# Side-chain swaps in a minibinder against ribosomal protein bL25

A tyrosine sits on one strand of our target, offering both an aromatic face to pack against and a hydroxyl group for hydrogen bonding. The target is large ribosomal subunit protein bL25 from Alphaproteobacteria, and its intended partner is a helical minibinder of 66 residues.

Target sequence: MSSNIVLTVDVREGTGKGAARAARREDLVPGIVYGGKLDPVSVTLRGNEIRKALLGGHFLSNMIEIDHKGKRQTVIARDIQFHPVSDKAMHIDLYRVDEDTKINVNVAVNFTNEDACPALKRGGVLNIVRHDVELLCPAGSIPESVEADLTGLDIGDSLHISAIKLPKGVVPTITDRDFTVATLQGSRAVLTDAEEETDETPEEPEAIRQKGDEE

Starting binder: GEEEYEEYFEEFWEERKKVEKRFYKEQGLEFTEEKEKKFRKPHRILFPLFYDFWKEKMEERRRRNQ

This is the structural model for those sequences.
């Protein structure tokens, strides 16, 4: 079942000694709640609650609730700055969403029914073109993953985004083409598809600006 | 000093504006001048809690870019 992440927040209004004193506490994390039709506010959150949510593994890009003195509102964590040594959260951005607000998210693709896939039974391989798909989702209906059913697919078949069943209200962000998510190939054909577009390492040749001319 | 603090705040604010503009663009929304003005004050309120970390981060970034 889905877990419900609820974080306790306190609204901060002052810029003086109270804000500086809170910076000395290890267990408070400063943040901003913004978006929706309300003005942005500065808040603090409890570090232990954030650590628990992060250990749950679904904190980023998931809808969460924040609780201010018994009043709850729905937000998405947009950015978290971490201390490089301690891994403590140092700053967090929370964007307010309504259940009907459409949000672009990347959603993982899970391939199912491998046992019912003729191509795989004949020694073919699944060539995954996209491990994630970008979906436009209502904030109240963000799936953790979508299932790509391999039933009946044989060597030479392709699985397109149109074959993936999406929850109500969820659509792919790319709508101008029926893009490919995976292909089923014989073992030799896989080598030729690997050259598509993510071939190179992006680290590249620009180590040039180390110094100018010596004259 | 107060001048150094303000310089770090302006760097922080410029990056925050870029992050917000990118987010609004991804959602099909516009980050207007009115929204920008409303965002600055809360960022000013939170910045004292973030300043030491931000200063360390920016000094490290400058060393790498030399």
């Amino acid at each position: 079942m889905s877990s419900n992440i609820v974080l306790t927040v306190d609204v901060r209004e002052g810029t003086g000694k109270g804000a500086a004193r809170a910076a000395r506490r290890e267990d408070l994390v400063p943040g901003i709640v913004y978006g929706g039709k309300l003005d942005p506010v500065s808040v603090t959150l409890r570090g232990n609650e954030i650590r628990k949510a992060l250990l749950g593994g679904h904190f980023l890009s998931n809808m969460i609730e924040i609780d201010h003195k018994g009043k709850r509102q729905t937000v998405i964590a947009r950015d978290i700055q971490f201390h490089p040594v301690s891994d403590k959260a140092m700053h967090i951005d929370l964007y307010r969403v309504d259940e009907d607000t459409k949000i672009n998210v990347n959603v993982a693709v899970n391939f199912t029914n491998e046992d019912a896939c003729p191509a795989l039974k004949r020694g073919g391989v699944l060539n995954i073109v996209r491990h994630d798909v970008e979906l436009l989702c209502p904030a109240g209906s963000i799936p953790e993953s979508v299932e790509a059913d391999l039933t009946g697919l044989d060597i030479g078949d392709s699985l397109h985004i149109s074959a993936i069943k999406l929850p109500k209200g969820v659509v792919p962000t790319i709508t101008d083409r029926d893009f490919t998510v995976a292909t089923l190939q014989g073992s030799r054909a896989v080598l030729t598809d690997a050259e598509e577009e993510t071939d190179e390492t992006p680290e590249e040749p620009e180590a040039i600006r180390q110094k100018g001319d010596e004259e | 000093g107060e001048e150094e603090y303000e310089e770090y705040f302006e760097e922080f604010w410029e990056e925050r504006k870029k992050v917000e503009k990118r987010f609004y663009k991804e959602q099909g929304l516009e980050f207007t001048e009115e929204k920008e003005k409303k965002f600055r004050k809360p960022h000013r309120i939170l910045f004292p809690l973030f300043y030491d970390f931000w200063k360390e981060k920016m000094e490290e970034r400058r060393r790498r870019n030399q």

That tyrosine is the target's Y34. Each design below makes one swap in the parent, meaning the best binder so far, and replaces it only by doing better. All the structures and effects on binding described here are computed predictions, with no laboratory measurement behind them.

## Design 1: L49D

Against the parent, L49D in the binder's second helix gives weaker predicted binding. A hydrophobic leucine becomes a short, charged aspartate, which is costly to bury and forms helices poorly. Either property could matter, but neither binder can be placed reliably on the target, so no contacts explain the result.

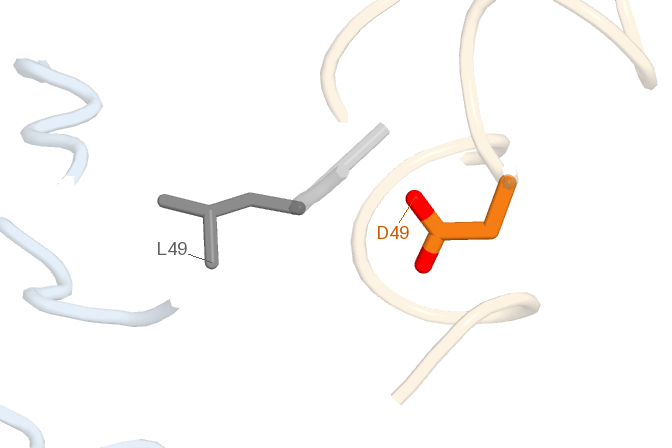
Binder swap L49D, with the old binder overlaid on the new pose, the old side chain gray and the new one orange; target residues, blue elsewhere, are too distant to draw. In every panel, a dashed line is a polar contact in that particular model; the description keeps to bonds found in a majority of the models.

## Design 2: L46N

L46N, a turn earlier in the same helix, is expected to lower affinity for the target. Asparagine is close to leucine in size but ends in a polar amide. Lost hydrophobic character is a plausible cause, though the pose is uncertain both before and after.

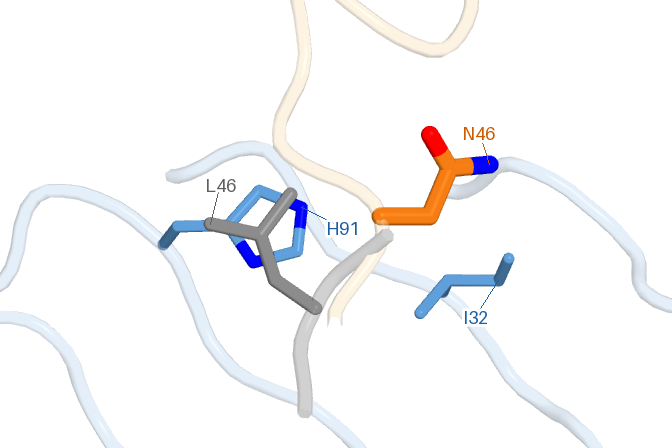
Binder swap L46N near target I32 and H91, with the old binder overlaid on the new pose.

## Design 3: R16Q

The predicted verdict on R16Q, in the binder's first helix, is worse binding. Glutamine can still form hydrogen bonds, but it gives up arginine's positive charge and some of its reach. Without a dependable pose for either binder, we cannot point to a lost partner.

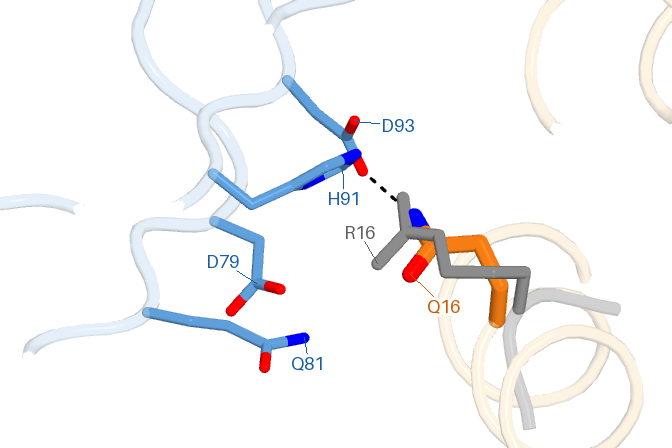
Binder swap R16Q with target D79, Q81, H91 and D93.

## Design 4: I45S

As for I45S in the second helix, this binder is predicted to hold the target more loosely. Serine removes most of isoleucine's nonpolar surface, which may leave less to pack with. That remains a guess, since neither version settles into a clear position.

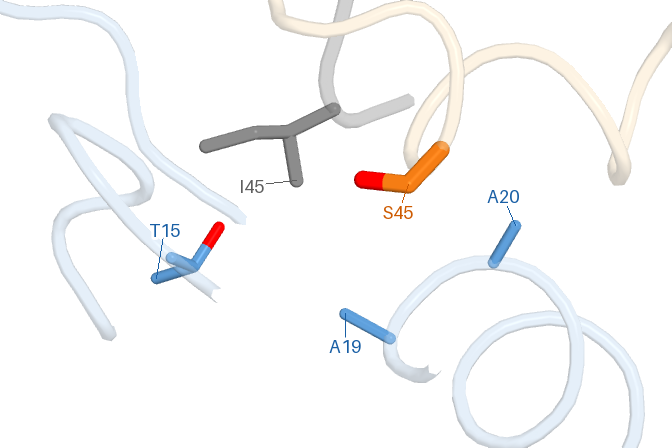
Binder swap I45S near target T15, A19 and A20, with the old binder overlaid on the new pose.

## Design 5: Q27L

Compared with the parent, Q27L in the first helix is modelled to bind more weakly. Leucine keeps similar bulk but has no side-chain hydrogen-bonding groups. The placement of both binders is again too doubtful to interpret, and the starting sequence remains the parent.

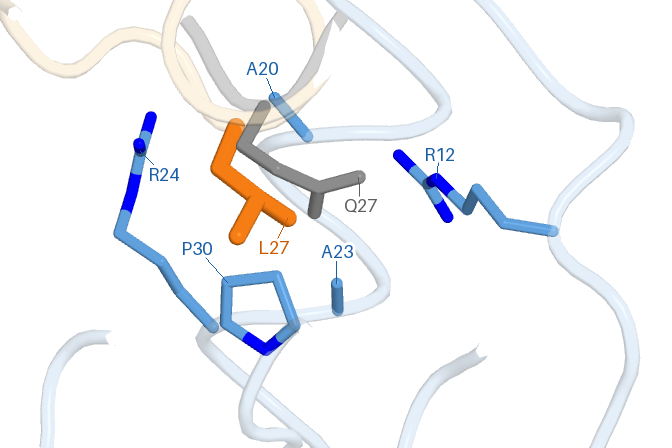
Binder swap Q27L near target R12, A20, A23, R24 and P30, with the old binder overlaid on the new pose.

## Design 6: E26K

E26K in the first helix is expected to raise affinity for the target. Where the parent has no trustworthy pose, this design has one, and its new lysine forms a salt bridge with target E134. A glutamate in the same place would face a like charge, so the swap probably turns repulsion into attraction. K26 is carried forward.

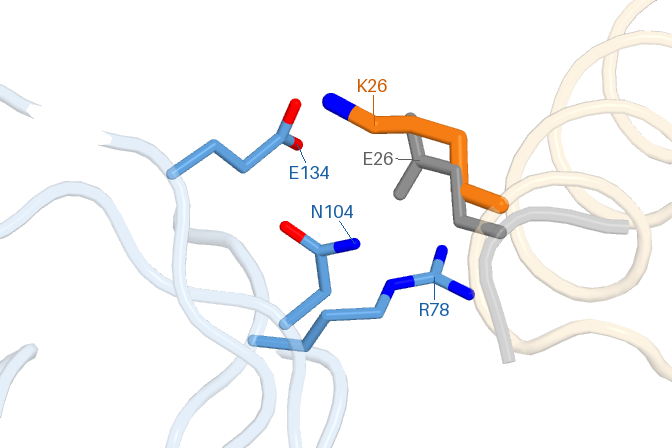
Binder swap E26K with target R78, N104 and E134.

## Design 7: P42A

For P42A in the second helix, the computed verdict is improved binding. The proline rests against target P40, V41 and S42, whereas alanine keeps the P40 contact and makes a backbone hydrogen bond to S42. Nearby, binder I45 gains a backbone hydrogen bond to target R12, and binder P48 loses contact with target G16.

Proline lacks a backbone NH and constrains a helix, so alanine may let this stretch sit better against the target's strand. This design becomes the parent.

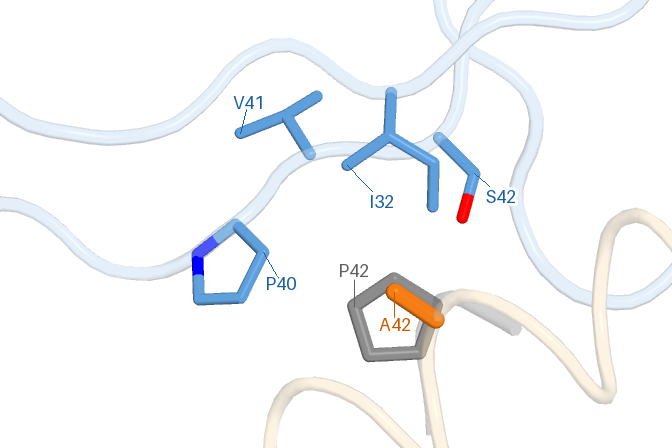
Binder swap P42A with target I32, P40, V41 and S42.

## Design 8: A42M

With A42M at the same position, the binder is predicted to grip the target far more loosely. The parent's alanine touches target P40 and has a backbone hydrogen bond to S42, but with methionine the complex no longer has a reliable pose. The likely reading is that the two chains pass too closely here to admit a long side chain.

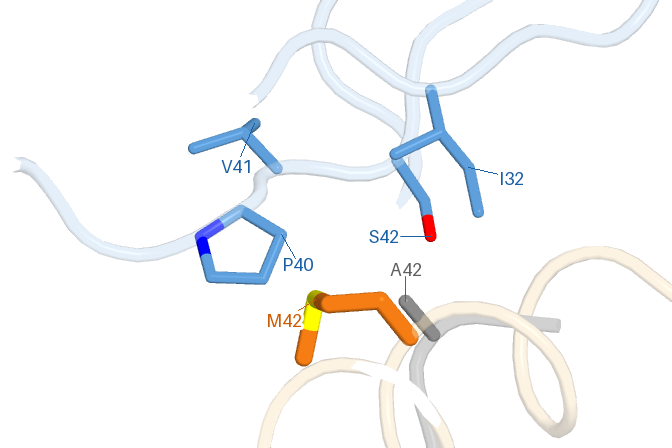
Binder swap A42M with target I32, P40, V41 and S42.

## Design 9: F39V

Set beside the parent, F39V in the second helix shows much weaker predicted binding. Phenylalanine lies against target Y34 and P40, and aromatic rings pack well with both tyrosine and proline. The valine design cannot be placed with confidence. Its short side chain presumably fails to span those two rings, which suggests that binder F39 is an anchor.

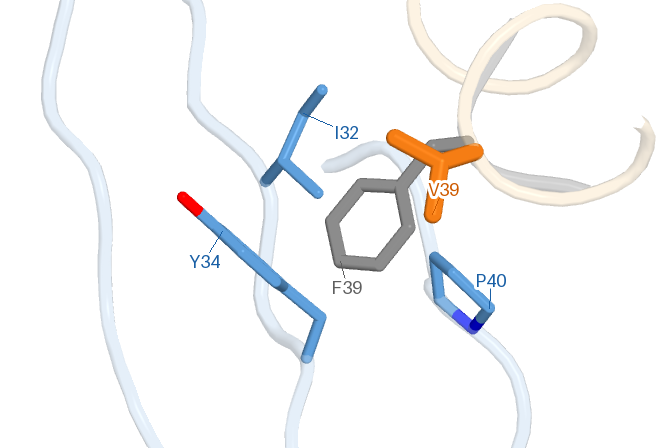
Binder swap F39V with target I32, Y34 and P40.

## Design 10: Q27E

Q27E in the first helix is expected to reduce affinity. Glutamine hydrogen-bonds to the backbone of target K102 and N104 and leans on I103. Glutamate exchanges these contacts for a salt bridge with target R78.

An amide can donate hydrogen bonds as well as accept them, while a carboxylate only accepts. Since leucine also does worse here, in the starting binder, the amide itself seems to matter. Q27 stays.

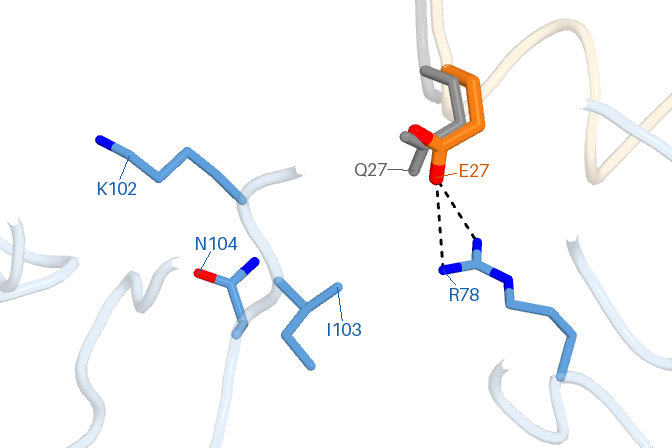
Binder swap Q27E with target R78, K102, I103 and N104.

## Design 11: R16E

The modelled verdict on R16E, in the first helix, is that binding worsens. Arginine forms salt bridges with target D79 and D93, while glutamate loses both and puts a negative charge near D93. New packing of binder F39 on target I32 and binder I45 on target T15 does not make up the difference. Together with R16Q, this suggests that the acidic pair calls for a positive partner.

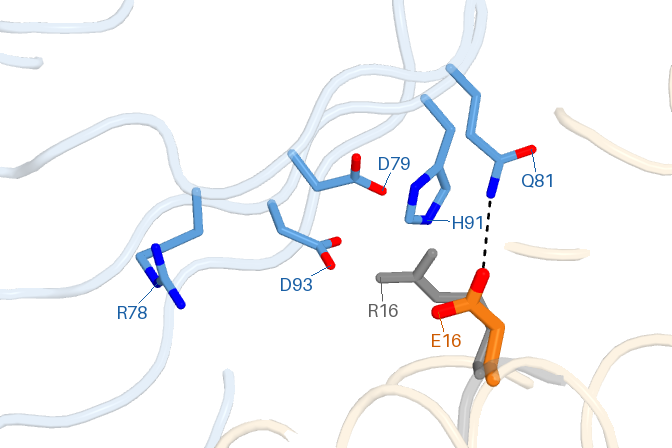
Binder swap R16E with target R78, D79, Q81, H91 and D93.

## Design 12: L46I

Turning to L46I in the second helix, the prediction is tighter binding. Leucine contacts target P30, G31, I32 and S42, while isoleucine here keeps only P30 and S42. Its neighbours adjust: binder I45 moves its backbone hydrogen bond from target R12 to T15, binder P48 gains packing on T15, and binder L49 loses contact with R12.

The contacts at position 46 alone do not explain the gain. Isoleucine stays hydrophobic, unlike the earlier asparagine, and its different branching may seat the helix better against the target's loop. I46 joins the parent.

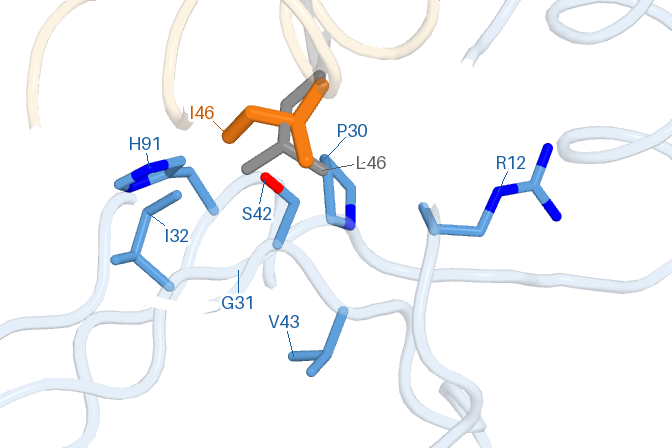
Binder swap L46I with target residues including R12, P30, G31, I32 and S42.

## Design 13: V19F

Relative to the parent, V19F in the first helix is about equivalent in predicted binding. Valine only grazes target R78, whereas the larger ring packs against R78 and D79. Covering charged residues with a nonpolar group may cost about as much in lost hydration as it returns in packing. The parent keeps V19.

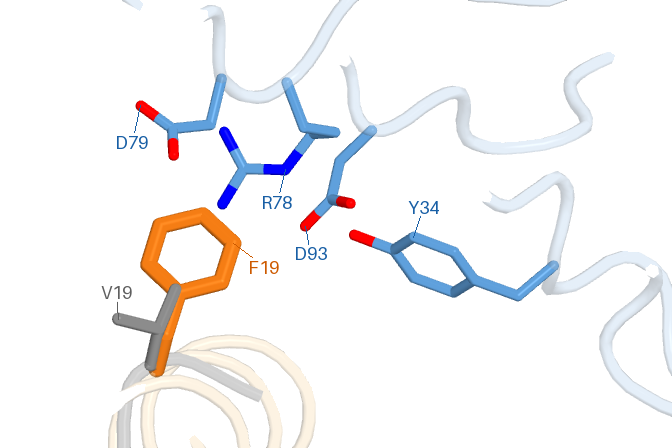
Binder swap V19F with target Y34, R78, D79 and D93.

## Design 14: A42K

A42K in the second helix is expected to lower affinity sharply. Alanine's fit against target P40 and S42 gives way to a complex with no dependable arrangement. Lysine is charged and methionine is nonpolar, yet both are long and both do badly here, so size is the simplest shared explanation.

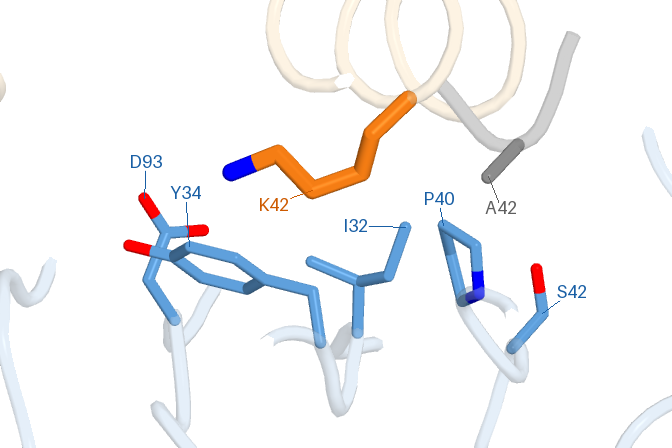
Binder swap A42K with target I32, Y34, P40, S42 and D93.

## Design 15: E20L

On E20L in the first helix, the predicted verdict is better binding. Glutamate packs against target Y34, hydrogen-bonds to it and forms a salt bridge with target R78, but it also lies near the negative charge of target D93. Leucine retains only the Y34 packing. Elsewhere, binder R16 gains contact with target H91, and binder F39 with target I32.

Relieving the repulsion and giving the tyrosine a nonpolar neighbour apparently outweigh the lost polar bonds. When you judge a salt bridge, check what other charges surround it. L20 is carried forward.

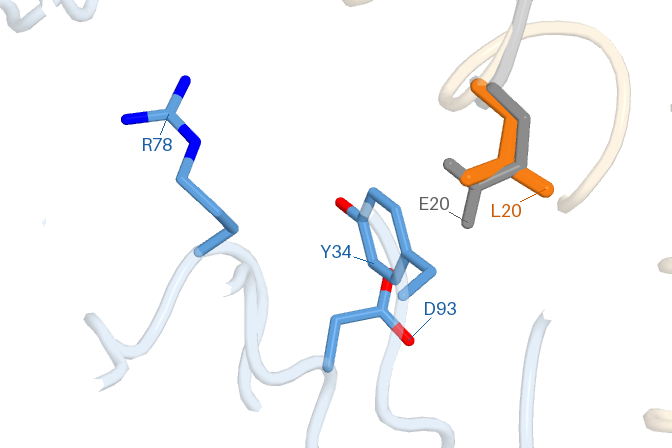
Binder swap E20L with target Y34, R78 and D93.

## Design 16: F23Y

In the case of F23Y, also in the first helix, the binder is modelled to attach more loosely. Phenylalanine nestles against target Y34, R78 and Y95, and tyrosine keeps the first two but loses Y95. The added hydroxyl needs both room and a polar partner, so it may nudge the ring out of its best position. F23 stays.

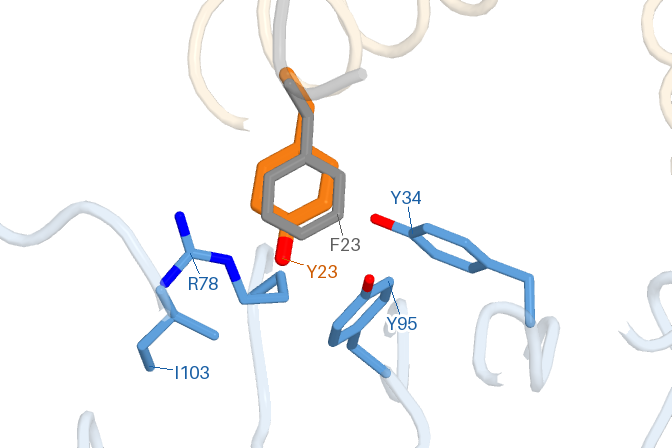
Binder swap F23Y with target Y34, R78, Y95 and I103.

## Design 17: K26R

K26R in the first helix comes out roughly level with the parent in predicted binding. Lysine has a salt bridge with target E134, along with packing and a backbone hydrogen bond at target N104. Arginine keeps only the salt bridge, which suggests that the N104 contacts are dispensable at this position. The parent is unchanged.

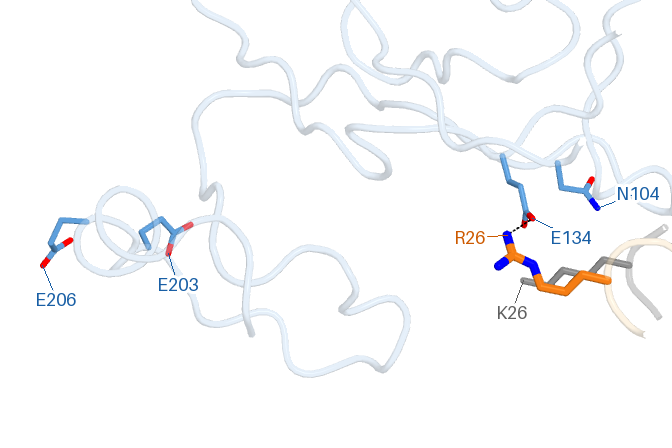
Binder swap K26R with target N104, E134, E203 and E206.

## Design 18: K26N

K26N is expected to leave affinity for the target essentially intact. Asparagine still rests on target N104, though without the backbone hydrogen bond, and replaces the salt bridge to target E134 with a hydrogen bond.

Lysine, arginine and neutral asparagine perform alike, while the original glutamate does worse than lysine. The gain from E26K may therefore owe more to removing a negative charge than to adding a positive one. K26 is retained.

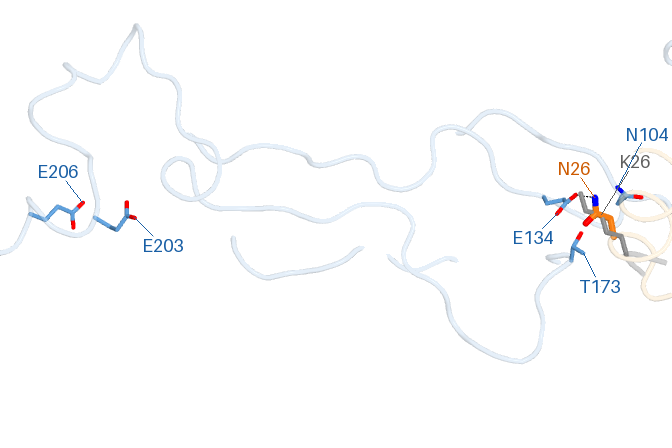
Binder swap K26N with target N104, E134, T173, E203 and E206.

## E20L, E26K, P42A and L46I together

The best binder overall is design 15, which carries these four swaps. Its predicted binding is far better than that of the starting sequence, and its interface is modelled with confidence.

Final binder: GEEEYEEYFEEFWEERKKVLKRFYKKQGLEFTEEKEKKFRKAHRIIFPLFYDFWKEKMEERRRRNQ

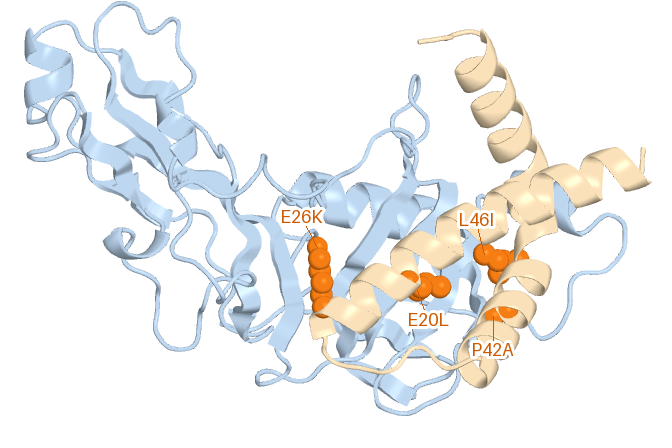
The whole final complex, with the target pale blue, the binder pale orange and the side chains changed by E20L, E26K, P42A and L46I as orange spheres.

## What this target wants from a binder

The predictions favor nonpolar packing around target Y34, supplied by leucine at binder position 20 and phenylalanines at 23 and 39. Along the second helix, they favor a small alanine at 42, close to target P40 and S42, and a hydrophobic residue at 46, with isoleucine ahead of leucine.

Around this core, they favor matched polar groups: arginine at binder position 16 for target D79 and D93, glutamine at 27 for the target backbone at K102 and N104, and a positive or neutral hydrogen-bond donor at 26 for target E134.

In the final model, binder I45 packs against target R12, E13 and S42, and binder L49 against target A20, A23 and P30. Polar swaps at both do worse, though they are tried only in the poorly placed starting binder. Binder Y24, H43, P48, F50 and F53 add further packing, while binder K38, D52 and K57 pair with target D39, R24 and Q81 respectively. No swap tests their importance.

The predictions argue most strongly against long side chains at binder position 42 and against shrinking F39 to valine. They also disfavor glutamate at 16, 20, 26 or 27, and a hydroxyl on the ring at 23. Throughout, they reward a suitable size and charge more reliably than extra contacts.